# Tuning a nanobody against a cyanobacterial peptide exporter

The target is an ABC-type bacteriocin/lantibiotic exporter from Cyanophyceae, possibly just one domain of it. The site consists largely of loops, with some helix and strand, and mixes aromatic and aliphatic side chains with polar groups.

Target sequence: MHPAWAGAGGNWPAIDEVADARVVRQESEFSCAAACAEMLLQERGIDVTQAIIEQVTGVPIAPGMLASALNQFDPDTSGQWKGGFLDLPRATEWQVVEILNNTGLWAAVFWEVGARIGHMVIVEGLDRRGYILILDPWEGTRYRMKKEDFLQYWNLTGVYWSLG

Starting nanobody (VHH): QVQLVESGGGSVQPGESLRLSCQASGRNSRLLPMAWYRQAPGKQRELVARIYLLGSTHYGDSAWGRFTISRDNTRNTVYLQMTSLNVEDTAVYYCNGIRAGEDNEMIFFEYWGRGTQVTVSS

This is the structural model for those sequences.
Amino acid sequence: MHPAWAGAGGNWPAIDEVADARVVRQESEFSCAAACAEMLLQERGIDVTQAIIEQVTGVPIAPGMLASALNQFDPDTSGQWKGGFLDLPRATEWQVVEILNNTGLWAAVFWEVGARIGHMVIVEGLDRRGYILILDPWEGTRYRMKKEDFLQYWNLTGVYWSLG
Amino acid sequence: QVQLVESGGGSVQPGESLRLSCQASGRNSRLLPMAWYRQAPGKQRELVARIYLLGSTHYGDSAWGRFTISRDNTRNTVYLQMTSLNVEDTAVYYCNGIRAGEDNEMIFFEYWGRGTQVTVSS
């Protein structure tokens, strides 16, 4: 069970949750975004810790500020990290997920009733059943979520790589 | 700062239809998900339907097949079209919405309307 009231992990239905050493564990209750940024950069071969990211951004980190920090550390000029609301014309929330899954790893902000601060996780795509694959920095775990559960807790905000 | 105002409630006979409206007003009134809940006398409040900013929907068990939620983002308004109403649909219907902070989208605010009465009686 995850506390939901301080930006920590939540009580959303997680299927087959297991510890995974590849998942960066957040160092404090407010560090979920910085840990996610560390994972995003690691996937691109860039070794920057969540502590260094927090020195640039503070905590809790707005998705737009996180994207700005990612762009400072990521030398790739073929695109840029973007963060904030995902307001795509004529796409439903699930269609946005499908688009983002084609960009590589991306970060989603979850929210649940009673929380003032959301929780950021990494989306790794879908499994064969269409379940969403999550890397969660709260306790350094990976798990799956059904589409309906993901959409219930995902608040249309995130961070992703945009070619450009 | 955000106000949710429901309208369209009233008294109808079984089998009839009603359309509820909920308009969000106030500074930063664009709400990510909006939802209808209802509460009948002596019962707990239950989700009827939710619609997300980009049009995805979710329906509670009581609404399946009979109710349709929709939204007009240019008017910041959500609608609940209710058809084939029966006595068990008698309740106060509440509009709900969630707004993310403009400066930090990791911070959220939840809003409720005052409710609108729907009465189905034979």
């Amino acid at each position: 069970m995850h506390p939901a009231w301080a930006g920590a992990g939540g009580n959303w239905p997680a299927i087959d949750e297991v510890a995974d050493a590849r998942v960066v564990r957040q160092e404090s209750e407010f560090s979920c975004a910085a840990a996610c940024a560390e994972m995003l950069l690691q996937e691109r071969g860039i070794d920057v810790t969540q502590a260094i990211i927090e020195q640039v951004t503070g905590v809790p980190i707005a998705p737009g500020m996180l994207a700005s920090a990612l762009n400072q550390f990521d030398p790739d000029t073929s695109g840029q990290w973007k963060g904030g609301f995902l307001d795509l014309p004529r796409a439903t929330e699930w269609q946005v997920v499908e688009i983002l899954n084609n960009t590589g790893l991306w970060a989603a902000v979850f929210w649940e009733v009673g929380a003032r601060i959301g929780h950021m996780v990494i989306v790794e795509g879908l499994d064969r059943r269409g379940y969403i694959l999550i890397l969660d920095p709260w306790e350094g775990t990976r798990y799956r979520m059904k589409k309906e559960d993901f959409l219930q807790y995902w608040n249309l905000t995130g961070v992703y790589w945009s070619l450009g | 700062q955000v106000q949710l105002v429901e309208s369209g409630g009233g008294s109808v006979q079984p089998g009839e239809s009603l359309r509820l409206s909920c308009q969000a007003s106030g500074r930063n009134s664009r709400l990510l998900p909006m939802a209808w809940y209802r509460q009948a006398p002596g019962k707990q409040r239950e989700l009827v339907a939710r619609i997300y900013l980009l049009g995805s929907t979710h329906y509670g068990d009581s609404a399946w097949g009979r109710f349709t939620i929709s939204r007009d983002n240019t008017r910041n308004t959500v609608y609940l079209q209710m058809t084939s109403l029966n006595v068990e649909d008698t309740a106060v219907y509440y509009c709900n919405g969630i707004r993310a902070g403009e400066d930090n989208e990791m911070i959220f605010f939840e809003y409720w309307g005052r409710g609108t009465q729907v009465t189905v009686s034979s």

All structures and binding outcomes here are computed rather than measured. Numbering runs sequentially along each chain, not by an antibody scheme, and residues are the binder's unless assigned to the target.

## 1. p.Tyr52Lys

Predicted binding is stronger, making this the current lead. In CDR2, Tyr52 rests against target Glu93, Leu151 and Gln152. Lysine keeps its hydrogen bond to the target's Leu151 backbone, adds one to the target's Trp154 backbone and forms a salt bridge with target Glu93. The flexible cation plausibly suits these oxygen atoms well enough to offset the loss of backbone hydrogen bonds from Leu53, Leu54 and Ser56 to that glutamate.

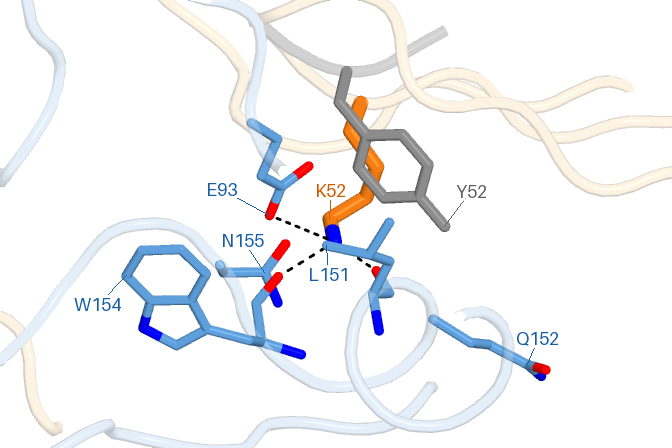
p.Tyr52Lys, with the old side chain gray, the new one orange, and target residues including Glu93, Leu151 and Trp154 blue. The close-ups each come from a single predicted structure, whose polar contacts are dashed; the text follows the consensus of the predictions, so the two can differ.

## 2. p.Pro33Ser, p.Met106Asn and p.Phe108Asp

Predicted affinity falls sharply, and no reliable pose emerges. In the current lead, Pro33 touches target Asn155, while CDR3's Met106 and Phe108 cover a hydrophobic patch including target Val109, Trp111 and Met120. Burying an amide and a carboxylate there is probably costly, although the substitutions cannot be judged separately.

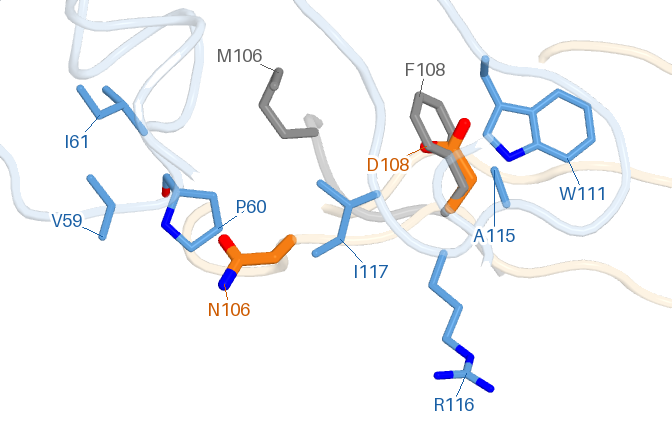
p.Met106Asn and p.Phe108Asp overlaid on the earlier pose, near target Pro60, Trp111 and Ile117.

## 3. p.Leu54Ile

Predicted binding is essentially unchanged, so leucine stays. Both isomers let this CDR2 position contact target Glu93 and Leu156. The salt bridge from Arg30 to target Asp87 disappears, suggesting that it contributes little.

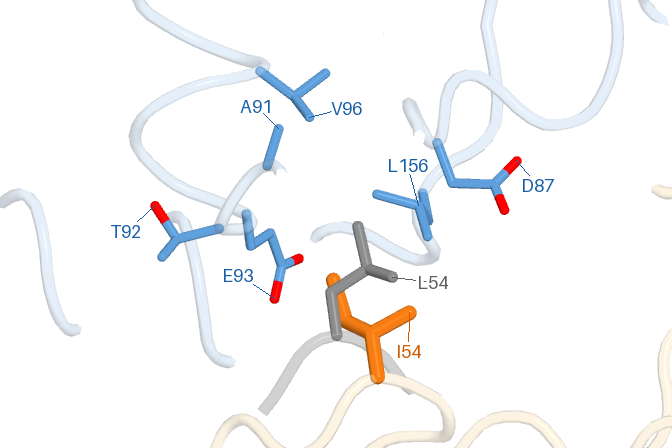
p.Leu54Ile beside target Asp87, Glu93 and Leu156.

## 4. p.Leu32Thr, p.Lys52Arg and p.Phe108Tyr

This combination weakens predicted binding. It cannot be placed confidently, so only the old contacts offer clues. Threonine offers target Phe85 less nonpolar surface, arginine may fit poorly among Lys52's partners, and tyrosine brings a hydroxyl toward target Val109 and Trp111. Any of these could matter.

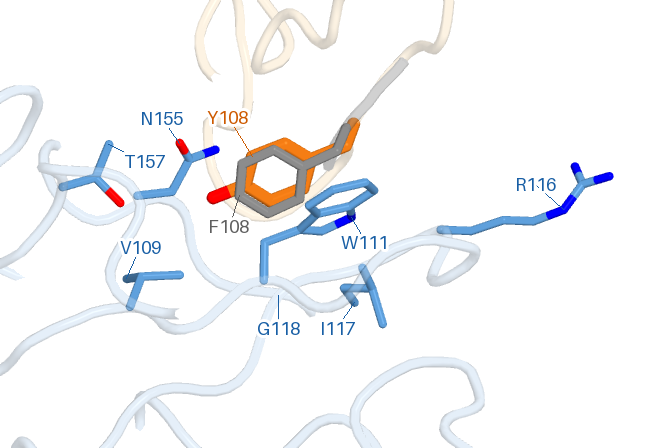
p.Phe108Tyr among target Val109, Trp111 and Ile117.

## 5. p.Asn104Asp, p.Ile107Leu and p.Glu110Gln

Predicted binding is much weaker, with no dependable pose. Among these CDR3 residues, Ile107 and Glu110 only graze the target, whereas Asn104 hydrogen-bonds to the backbone of target Pro60. Aspartate cannot donate that bond, which makes it a reasonable but unproven suspect.

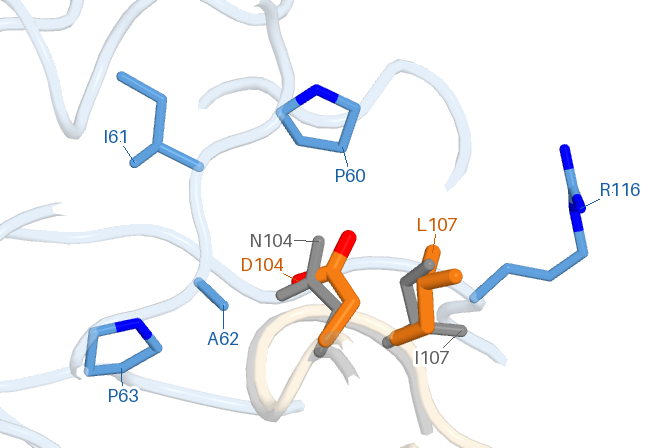
p.Asn104Asp and p.Ile107Leu with target Pro60, Ala62 and Arg116.

## 6. p.Arg50Trp and p.Asn104Tyr

The pair brings a large fall in predicted affinity and leaves the binding geometry uncertain. Tyrosine may be too big for Asn104's place by target Pro60 and Ala62. Arg50 in CDR2 makes only marginal contact, but a rigid tryptophan could crowd its neighbours.

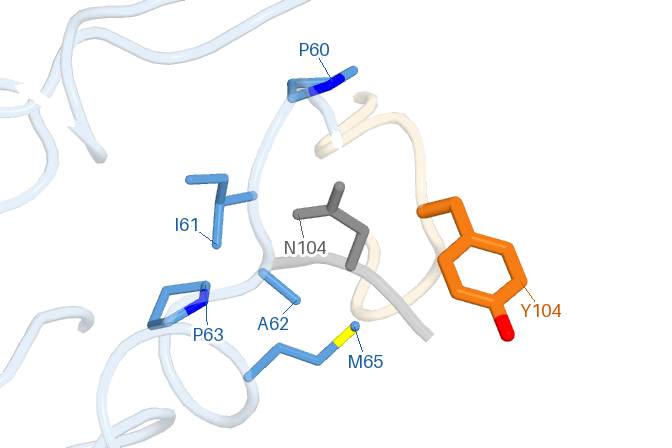
p.Asn104Tyr superimposed on the earlier pose, near target Pro60, Ala62 and Pro63.

## 7. p.Leu32Ile and p.Glu105Gly

Predicted affinity falls, and no convincing complex is found. Leu32 in CDR1 normally meets target Phe85, and Glu105 in CDR3 lies against target Pro63 and Thr157. Glycine removes that side chain and may loosen the loop, while isoleucine's branching could disturb the CDR1 fit.

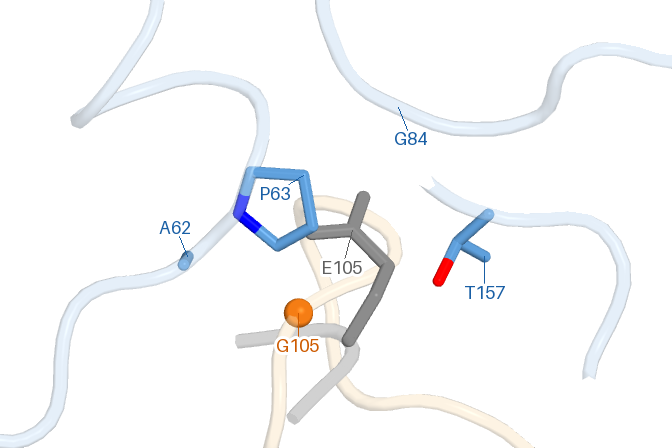
p.Glu105Gly beside target Pro63, Gly84 and Thr157.

## 8. p.Pro33Gly and p.Glu110Arg

Predicted affinity holds about level, and neither substitution is kept. Arg110 hydrogen-bonds to the backbone of target Glu112 and Ala115, but Gly33 gives up proline's contact with target Asn155. Gains and losses may cancel, or both may be small.

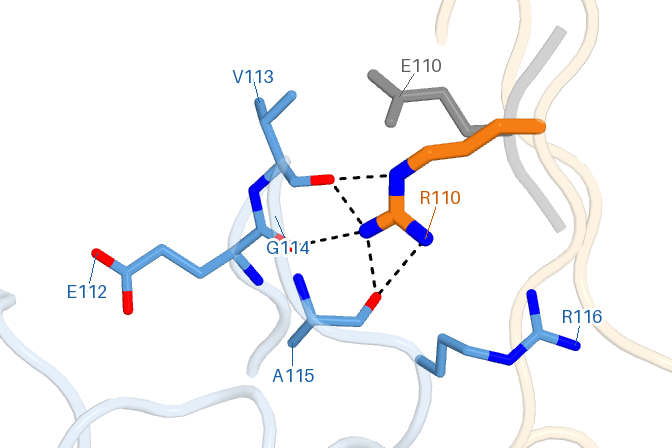
p.Glu110Arg alongside target Glu112, Gly114 and Ala115.

## 9. p.Leu32Tyr and p.Ser56Lys

Binding is predicted to be weaker, and the pose is unresolved. Ser56 in CDR2 hydrogen-bonds to target Glu93. Lysine offers a complementary charge but may be too long, especially with Lys52 already there. Tyrosine could also be too bulky beside target Phe85.

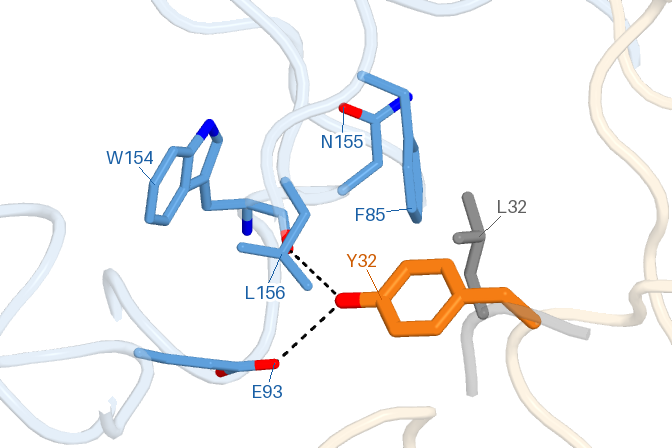
p.Leu32Tyr near target Phe85, Asn155 and Leu156.

## 10. p.Pro33Ser and p.Ile98Met

Predicted affinity rises, and both substitutions enter the current lead. Ser33 in CDR1 has no stable target contact. Met98 in CDR3 lies against target Trp111, as isoleucine does, and Glu110 gains packing with target Val113. Flexible methionine may fit the indole ring better, but this trial does not isolate its effect.

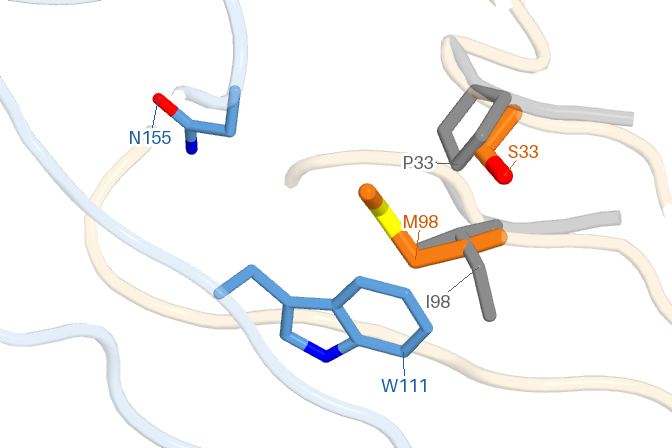
p.Ile98Met and p.Pro33Ser with target Trp111 and Asn155.

## 11. p.Asn96Ala

This substitution makes predicted binding far weaker, with no trustworthy pose. Contacts do not explain it, since Asn96 has no persistent partner on the target. It sits at the base of CDR3, where its amide may support the loop's shape.

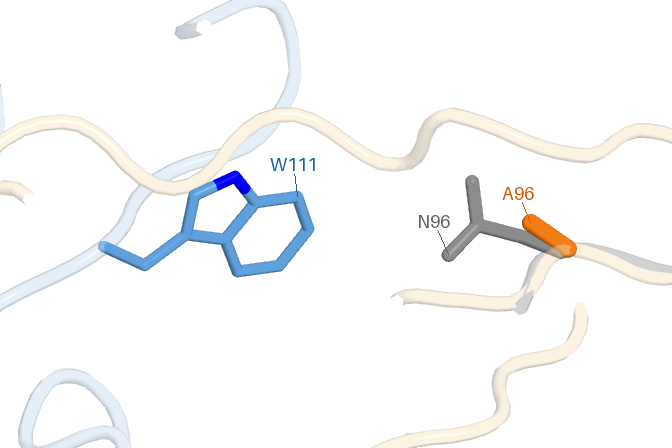
p.Asn96Ala placed on the earlier pose, with target Trp111.

## 12. p.Arg30His and p.Glu105Tyr

Predicted binding weakens. His30 in CDR1 loses the salt bridge to target Asp87, while Tyr105 keeps glutamate's packing partners and adds contacts with target Gly84 and Asn155. Nearby, Leu53 leaves target Leu156 and Ala100 leaves target Phe85. Because the salt bridge seems dispensable in trial 3, the repacking may matter more, though the cause is unclear.

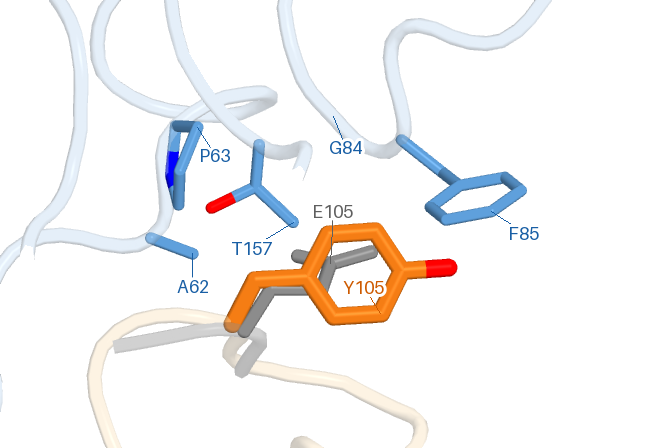
p.Glu105Tyr against target Pro63, Gly84, Phe85 and Thr157.

## 13. p.Ser29Ala

There is no appreciable change in predicted affinity, so the current lead stands. Neither residue engages the target steadily from this CDR1 position. Ala100 and Glu105 lose contact with target Phe85, apparently at little cost.

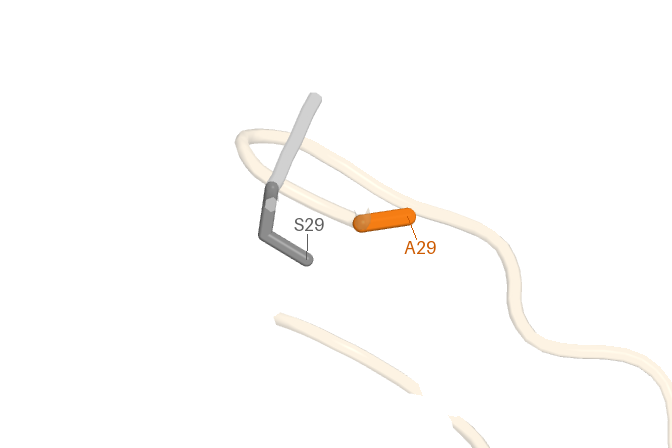
p.Ser29Ala, with no target residue near enough to draw.

## 14. p.His58Ser, p.Met106Tyr and p.Glu110Leu

Predicted affinity falls steeply, and the variant cannot be positioned reliably. Serine may be too short to preserve His58's hydrogen bond from CDR2 to target Gln152. Leucine removes Glu110's polar group near target Gly114, and tyrosine may not fit Met106's niche among target Pro63, Val109 and Met120.

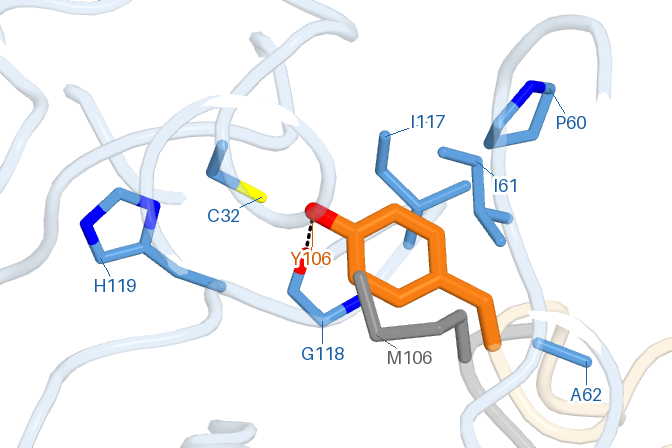
p.Met106Tyr near target Pro60, Gly118 and His119.

## 15. p.Glu105Ile and p.Ile107Thr

Much weaker binding is predicted. Ile105 still meets target Pro63 and Thr157 but trades target Phe85 for Gly84, and Thr107 stays peripheral. Arg30, Leu53 and Ala100 lose the same contacts as in trial 12. Those losses are tolerated in trials 3 or 13, so they hardly explain the size of the fall, and altered CDR3 conformational preferences may contribute.

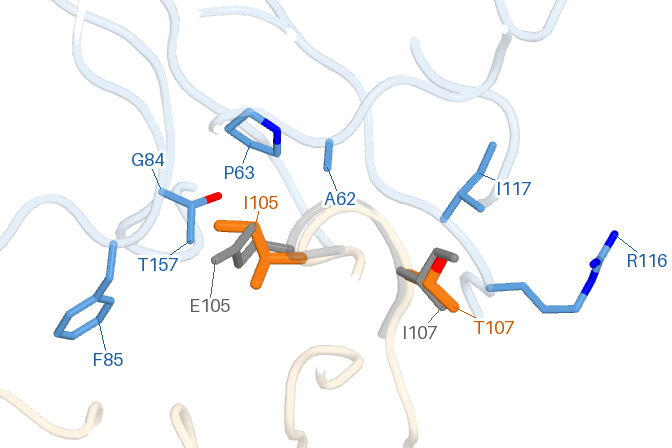
p.Glu105Ile and p.Ile107Thr with target Pro63, Phe85, Arg116 and Thr157.

## 16. p.Ser29Ala, p.Ser33Pro and p.Arg50Gln

Predicted binding is stronger, and all three are carried forward. The restored Pro33 nestles against target Trp111 and Asn155, while Gln50 only brushes target Gln152. Lys52 loses its salt bridge and its bond to target Trp154, but packs against target Glu93 and bonds to the target's Gln152 backbone. Arg30's salt bridge also goes. Since p.Ser29Ala alone is neutral, proline's packing or the removal of Arg50's charge is the likelier source of the gain.

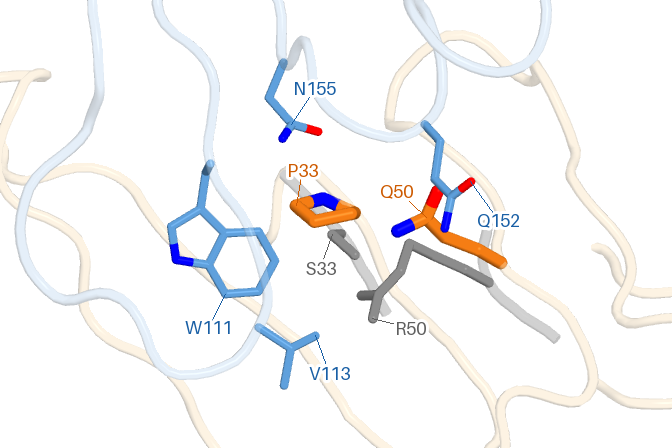
p.Ser33Pro and p.Arg50Gln with target Trp111, Val113, Gln152 and Asn155.

## The resulting design and what the target wants

The best design comes from trial 16 and differs from the start by p.Ser29Ala, p.Arg50Gln, p.Tyr52Lys and p.Ile98Met. Its predicted binding is far stronger than the starting nanobody's, with moderate confidence in the modelled interface.

Final sequence: QVQLVESGGGSVQPGESLRLSCQASGRNARLLPMAWYRQAPGKQRELVAQIKLLGSTHYGDSAWGRFTISRDNTRNTVYLQMTSLNVEDTAVYYCNGMRAGEDNEMIFFEYWGRGTQVTVSS

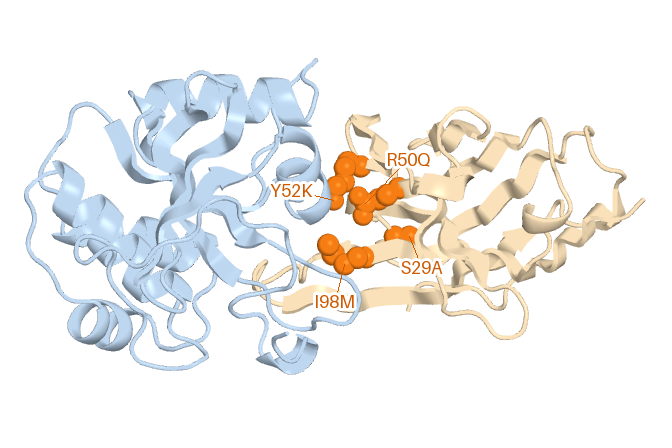
The final complex, with the target pale blue, the binder pale orange and side chains that differ from the start as orange spheres.

The predictions favor hydrophobic coverage around target Val109 and Trp111, supplied by Met106, Phe108, Met98 and Pro33, with CDR3 backbone hydrogen bonds to target Arg116 and Gly118. In CDR2, they favor lysine at 52 as a flexible donor to backbone carbonyls, an aliphatic residue at 54, and retaining Ser56 and His58 opposite target Glu93 and Gln152. Salt bridges appear optional.

They also favor keeping Leu32, Asn104, Glu105 and especially Asn96, despite its lack of steady target contact. Small polar or charged groups on the hydrophobic patch, and tyrosine at 32, 104, 105, 106 or 108, look best avoided, although those warnings all come from substitutions tested in combination.